# Fitting a helical minibinder to archaeal initiation factor 1A

A tryptophan sits in a surface loop of archaeal translation initiation factor 1A 1, two positions away from a phenylalanine. Nearby lie several arginines and lysines, giving the site both aromatic and positively charged surfaces. An 88-residue minibinder was modelled against it and altered one swap at a time. All structures and binding effects described here were computed, and none was measured.

Target sequence: MTLADLKKPTSRATPSTEETFTRVRTPRRENNEILATVESLLGANRLRLRCMDGVVRMGRIPGSMKKKTWIREGDVVIVVPWEFQNEKADVIWKYTRPQVDWLERKGYLKG

Starting binder: QIRFLRYLRRLVKRFMRYIRRYLYYSREARRFLRYLEWLVDDIDELIREIEGGNNLDEEAQREAIRDFVRDFEVIAREYYEYLRRRYQ

Structure prediction before any mutation:
């Protein structure tokens, strides 16, 4: 996941790989992945998402992800829009706070 | 609203059984089943929230139910259109 998106800035990976920015996953276009911010929690595993492509989508939290990940308003996530319902998307990744800071500094969250 | 959610869940599961008869045809049929499985999970979660006395108010419950109905309708319609194009 991080291989294709972060190959260029590898210099950050060298000294502190476990805690560093070289593992900040970015969305992969070949998989239709989009960055989004969680605008609100709607209950029943539903989220309102403000996606970086300008579309507001209803997000779904998969059960497997819900068991190990706690998503809150303001979190930044990677989502995949449904093939036949563009206003729906599945959440596939949630960033930690330091990773969001990195994304902001690098300009990924300008929308 | 729990009564309707249980009814909707039954309809979704019945449609899933119908699709399984054609699962061998394509990856897209399996994709539709996956979306329907996720819908059932979400319906079950709302049922649990309501039964557990969750603070999700009645308006929000109705909105979630409308979303579930819409999702089911879209999935079913897209699957039916997929079959028509592929096999006719």
């Amino acid at each position: 996941m991080t291989l294709a998106d972060l190959k260029k800035p590898t210099s950050r990976a060298t000294p502190s790989t476990e805690e560093t920015f070289t593992r900040v996953r970015t969305p992969r276009r070949e998989n239709n992945e989009i960055l989004a911010t969680v605008e609100s929690l709607l209950g029943a595993n539903r989220l309102r998402l403000r996606c970086m492509d300008g579309v507001v989508r209803m997000g779904r939290i998969p059960g497997s992800m819900k068991k190990k990940t706690w998503i809150r308003e303001g979190d930044v996530v990677i989502v995949v829009p449904w093939e036949f319902q563009n206003e729906k998307a599945d959440v596939i990744w949630k960033y930690t706070r330091p990773q969001v800071d990195w994304l902001e500094r690098k300009g990924y969250l300008k929308g | 609203q729990i009564r309707f959610l249980r009814y909707l869940r039954r309809l979704v599961k019945r449609f899933m059984r119908y699709i399984r008869r054609y699962l061998y045809y394509s990856r897209e049929a399996r994709r539709f089943l996956r979306y329907l499985e996720w819908l059932v999970d979400d319906i079950d979660e709302l049922i649990r929230e309501i039964e557990g006395g969750n603070n999700l108010d009645e308006e929000a419950q109705r909105e979630a139910i409308r979303d579930f109905v819409r999702d089911f309708e879209v999935i079913a319609r897209e699957y039916y259109e997929y079959l028509r194009r592929r096999y006719q």

The binder's second and third helices spanned the site, from the target's Trp82 and Phe84 to its Ala44 and Arg46. Every swap below was made in the binder and compared with the running best.

## Around the target's Phe84 and Lys66

Round 1 tried Glu78Pro, and predicted affinity decreased. On the third helix, Glu78 had rested against the target's Phe84, whereas proline kept no steady contact. Proline also lacks the backbone hydrogen a helix uses for hydrogen bonding, which may have added to the cost.

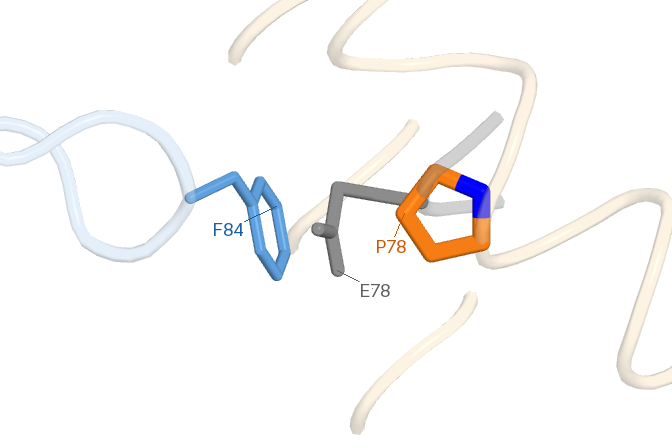
Glu78Pro beside the target's Phe84, with the old side chain in gray, the new one in orange and target residues in blue. Each close-up shows one of several predicted models, with close polar atoms joined by dashes; the description keeps to bonds found in a majority of the models.

In round 2, Glu45Asp ranked better and became the running best. This second-helix residue gave up its contact with the target's Ala44 but kept its salt bridge to Lys66. The binder's Asp42 now paired with that lysine too, and its Asp67 settled against the target's Arg46. The shorter acid may have let two carboxylates share one positive charge.

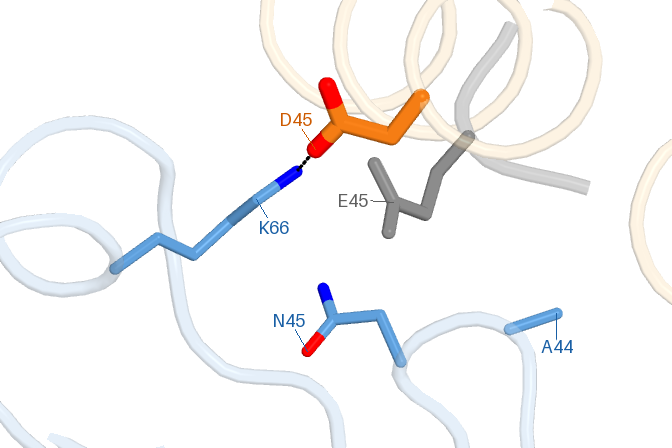
Glu45Asp with the target's Ala44, Asn45 and Lys66.

Predicted affinity fell with Tyr35Ser in round 3. The second-helix tyrosine had lain against the target's Trp82 and Phe84 and shared a backbone hydrogen bond with Arg60. Serine reached only Phe84. The binder shifted, bringing its Trp38 and Leu39 against the target's Trp82, while its Asp42 lost bonds to Asn45 and Lys66. Serine was probably too small to stand in for the ring.

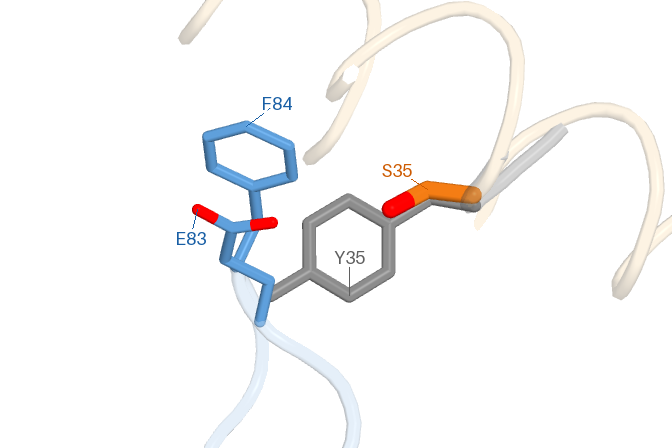
Tyr35Ser near the target's Glu83 and Phe84, with the old binder laid onto the new pose.

## Along the third helix

Round 4 brought Asp71Thr, which ranked worse. Threonine still touched the target's Trp82 and Lys88 but, being neutral, could not keep the aspartate's salt bridge to the lysine. The binder's Ile75 also lost both aromatic partners. The charge pair may have helped seat this stretch of helix.

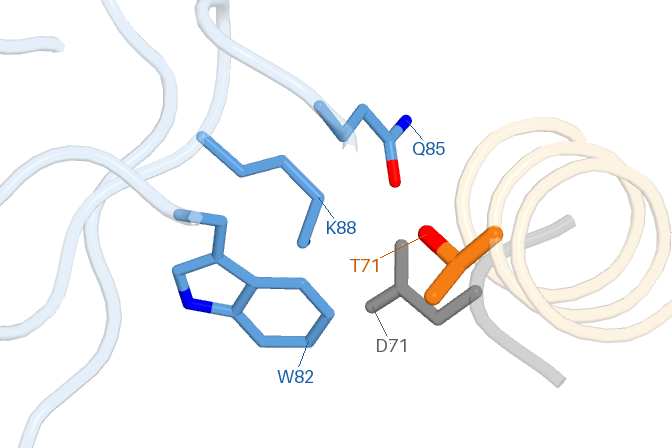
Asp71Thr with the target's Trp82, Gln85 and Lys88.

Glu78Asp, in round 5, sharply decreased predicted affinity. Where glutamate had leaned on the target's Phe84, the variant could not be placed reliably on the target at all. Aspartate offers less carbon surface and is less comfortable in a helix, though that hardly explains so large a drop.

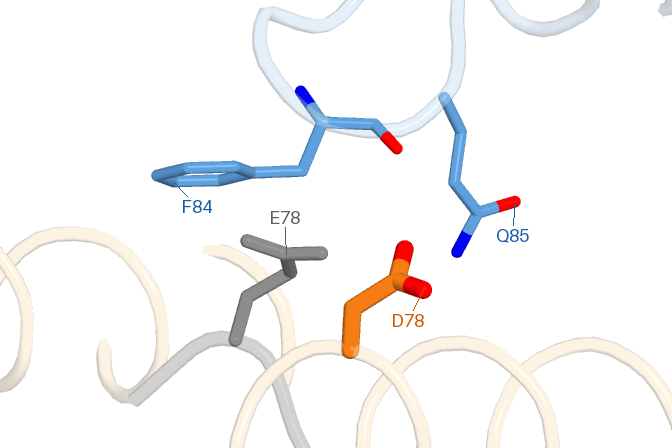
Glu78Asp beside the target's Phe84 and Gln85.

In round 6, Ile75Glu ranked far worse. Isoleucine had nestled against the target's Trp82 and Phe84, but glutamate found no lasting partner. The binder moved, gaining contacts with the target's Leu42 and Ala44 while its Tyr35 left both rings and its Arg31 parted from Glu83. A charge seems poorly suited to this hydrophobic spot.

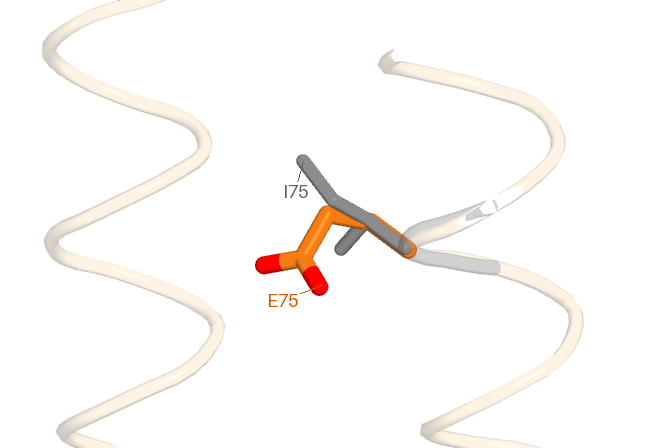
Ile75Glu, with the old binder laid onto the new pose and no target residue close enough to draw.

## Facing the target's Arg46

With Glu63Lys in round 7, predicted affinity dropped steeply. The third-helix glutamate had only grazed the target's Arg46, yet the lysine variant had no dependable binding position. Placing a positive charge near the arginine plausibly turned attraction into repulsion, which can act without close contact.

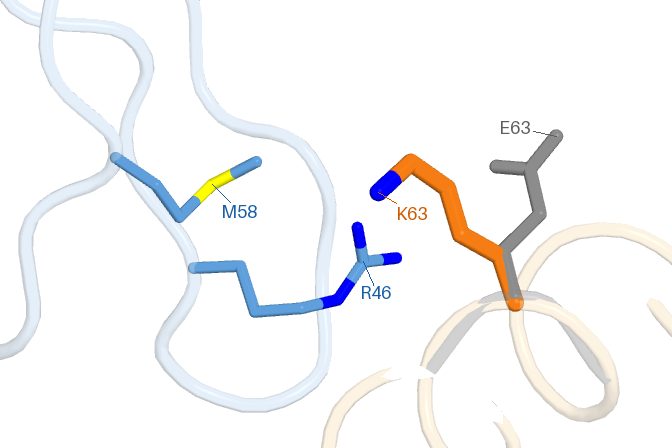
Glu63Lys near the target's Arg46 and Met58, with the variant laid onto the earlier design's pose.

Round 8's Asp67Gly also ranked far worse. One helical turn along, Asp67 had both pressed against the target's Arg46 and formed a salt bridge with it. With glycine, the binder's placement became uncertain. Losing the charge pair and loosening the helix could both have contributed.

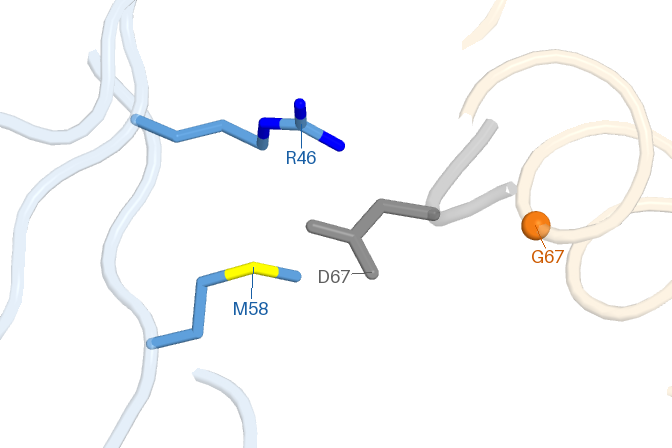
Asp67Gly with the target's Arg46 and Met58.

## Over the aromatic loop

Round 9 tested Tyr35Ile, and the design ranked worse. Isoleucine kept the contact with the target's Trp82 but lost Phe84 and the hydrogen bond with Arg60. The binder's Ile75 slipped off Phe84 as well. Serine and isoleucine each held just one ring, suggesting that tyrosine's broad face was needed to span both.

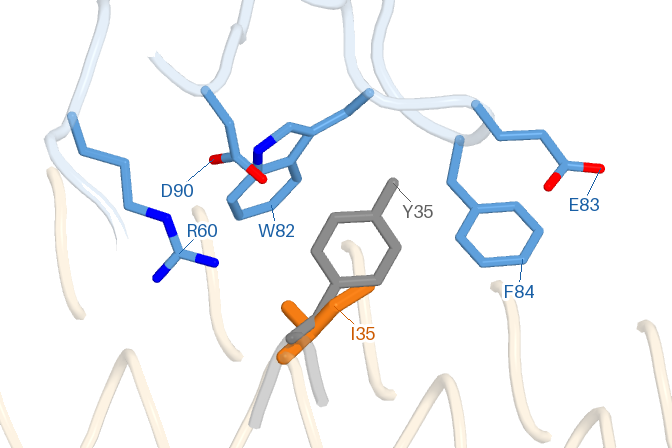
Tyr35Ile among the target's Arg60, Trp82, Glu83, Phe84 and Asp90.

Phe32Ile increased predicted affinity in round 10, joining Glu45Asp in the running best. The second-helix phenylalanine had touched the target's Phe84, while isoleucine made no consistent contact. The contacts do not explain the gain, but they show that this ring pairing was dispensable in the model.

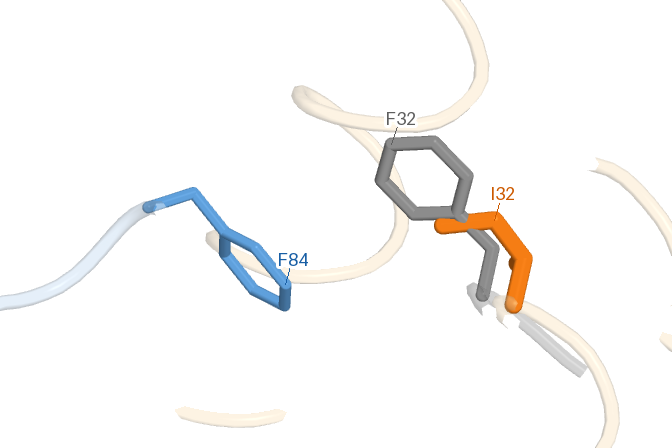
Phe32Ile beside the target's Phe84.

In round 11, Glu78Val ranked worse. Valine touched the target's Phe84 just as glutamate had, so that contact alone was not enough. Proline, aspartate and valine are all shorter than glutamate and less favorable in helices, and either property might account for their shared direction.

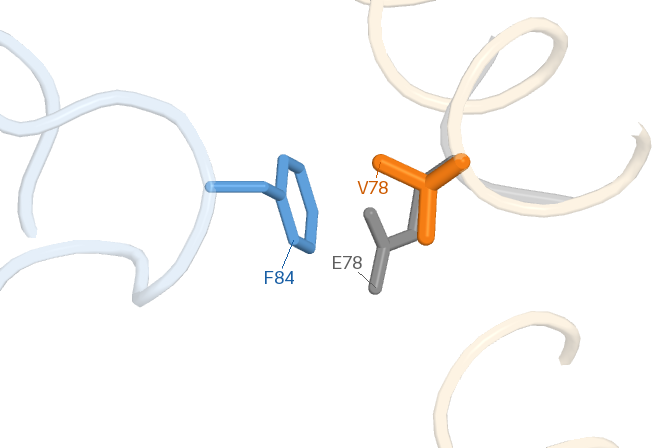
Glu78Val beside the target's Phe84.

## The charged side chains around the site

Predicted affinity decreased with Asp67Leu in round 12. Leucine met the target's Met58 in place of Arg46, and the binder's acids changed partners: Asp42 and Asp45 both left the target's Lys66, Asp42 paired with Arg46, and Glu49 took up Lys66. Since leucine suits helices well, this result and the glycine one together point to the lost charge.

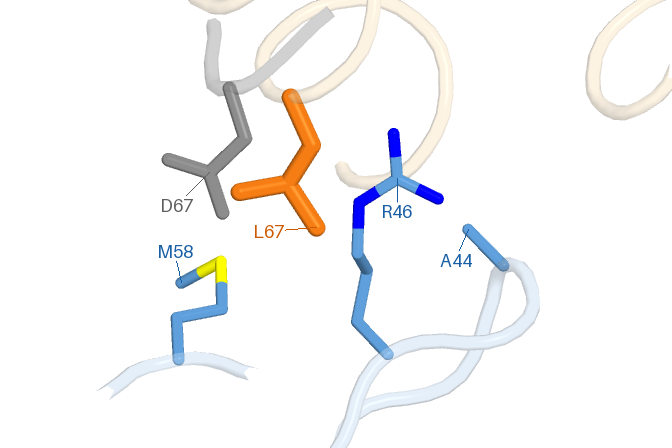
Asp67Leu with the target's Ala44, Arg46 and Met58.

Round 13 repeated Asp71Thr, now alongside Ile32, and it ranked far worse. Threonine kept the target's Trp82 but lost Lys88 entirely. The binder's Trp38 also left the target's Pro62, although its Asp42 gained a salt bridge to Arg60. In both backgrounds, removing the acid opposite Lys88 carried a predicted cost.

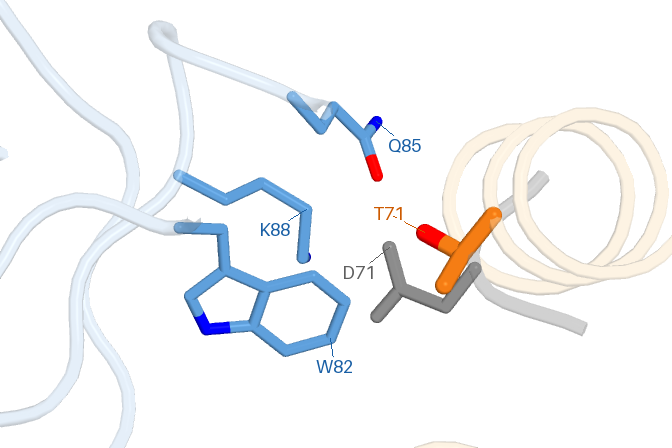
Asp71Thr in the Ile32 background, with the target's Trp82, Gln85 and Lys88.

Arg31Lys left predicted affinity essentially unchanged in round 14 and was not kept. Both side chains reached from the second helix to form a salt bridge with the target's Glu83, so either positive group appeared to serve.

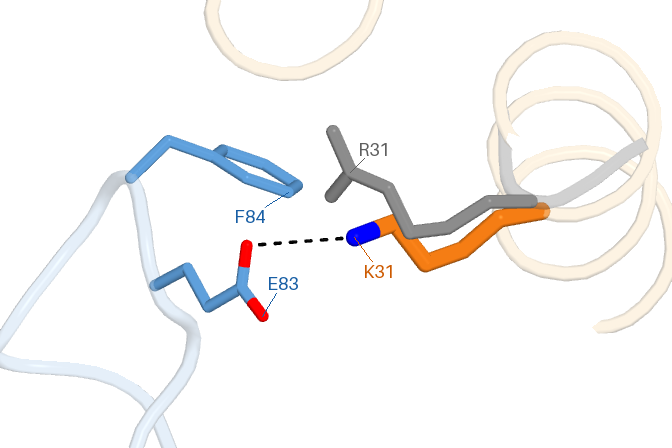
Arg31Lys near the target's Glu83 and Phe84.

## Between the target's Pro62 and Ala44

In round 15, Trp38Ile caused a large decrease in predicted affinity. From the second helix, tryptophan had covered the target's Arg60, Pro62 and Asp90, but isoleucine reached only Arg60. The binder's Asp42 also traded the target's Asn45 and Lys66 for Arg60. A flat indole can lie along arginine and proline side chains, and the compact replacement probably could not fill that space.

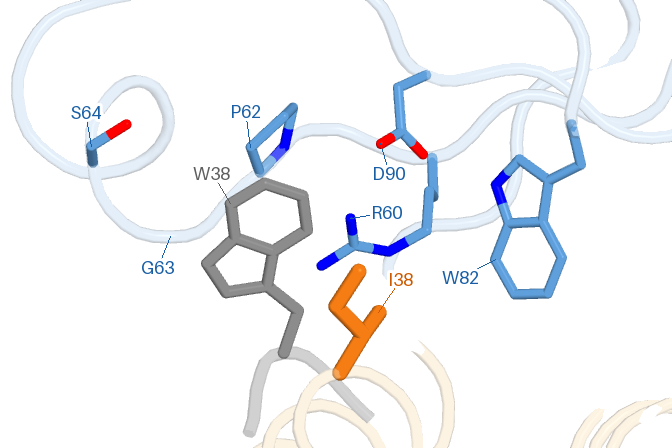
Trp38Ile with the target's Arg60, Pro62, Gly63, Ser64, Trp82 and Asp90.

Ala64Leu ranked far worse in round 16. The third-helix alanine had touched only the target's Arg46, while leucine also reached Leu42, Gly43 and Ala44. However, the binder's Asp67 no longer lay against Arg46, and its Asp42 left the target's Asn45. The added bulk likely crowded a close fit.

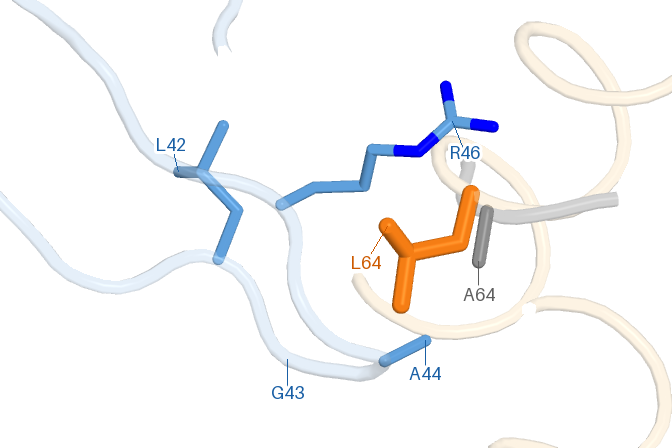
Ala64Leu against the target's Leu42, Gly43, Ala44 and Arg46.

Round 17 introduced Phe68Asp, and predicted affinity fell sharply. The third-helix phenylalanine had merely brushed the target's Ala44. Aspartate formed a new salt bridge to Arg46, but the binder shifted and its Asp42 lost the target's Asn45 and Lys66. The ring may have supported the binder's own core, a role an acid would fill poorly.

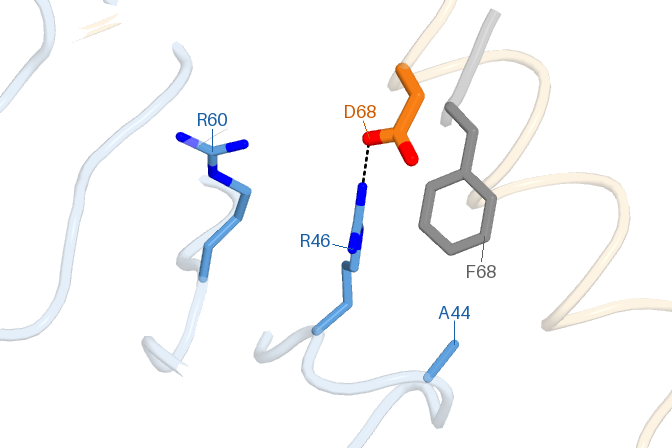
Phe68Asp near the target's Ala44, Arg46 and Arg60.

## What the target wants

The overall best design carried Glu45Asp + Phe32Ile. It ranked far better than the start, and its interface was predicted with confidence.

Final binder: QIRFLRYLRRLVKRFMRYIRRYLYYSREARRILRYLEWLVDDIDDLIREIEGGNNLDEEAQREAIRDFVRDFEVIAREYYEYLRRRYQ

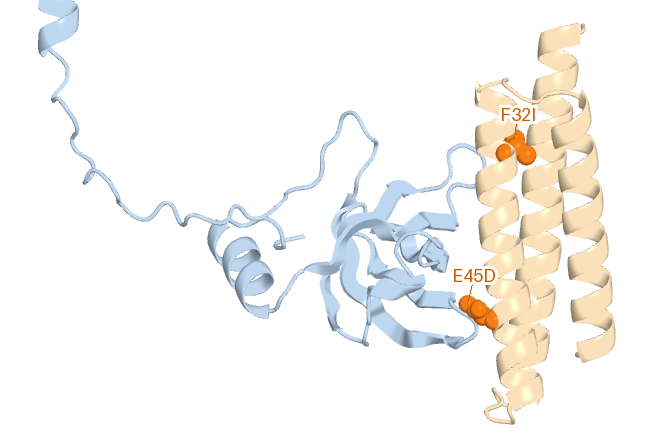
The final complex, with the target in pale blue, the binder in pale orange and the side chains that differ from the start as orange spheres.

The predictions favor broad aromatics on the binder's second helix: Tyr35 across the target's Trp82 and Phe84, and Trp38 over its Arg60, Pro62 and Asp90. On the third helix, they favor hydrophobic Ile75 against the aromatic loop and Glu78 beside Phe84. At binder position 32, isoleucine was preferred to phenylalanine.

They also favor acids facing the target's positive charges: Asp42 and Asp45 at Lys66, Glu63 and Asp67 near Arg46, and Asp71 at Lys88. Opposite the target's Glu83, binder position 31 accepted either arginine or lysine.

The changes to avoid, by these predictions, are shrinking the binder's Tyr35, Trp38 or Glu78, removing the negative charge at 63, 67 or 71, enlarging Ala64, and putting an acid in place of Phe68 or Ile75. Extra contacts and new salt bridges did not pay off when they displaced the existing ones.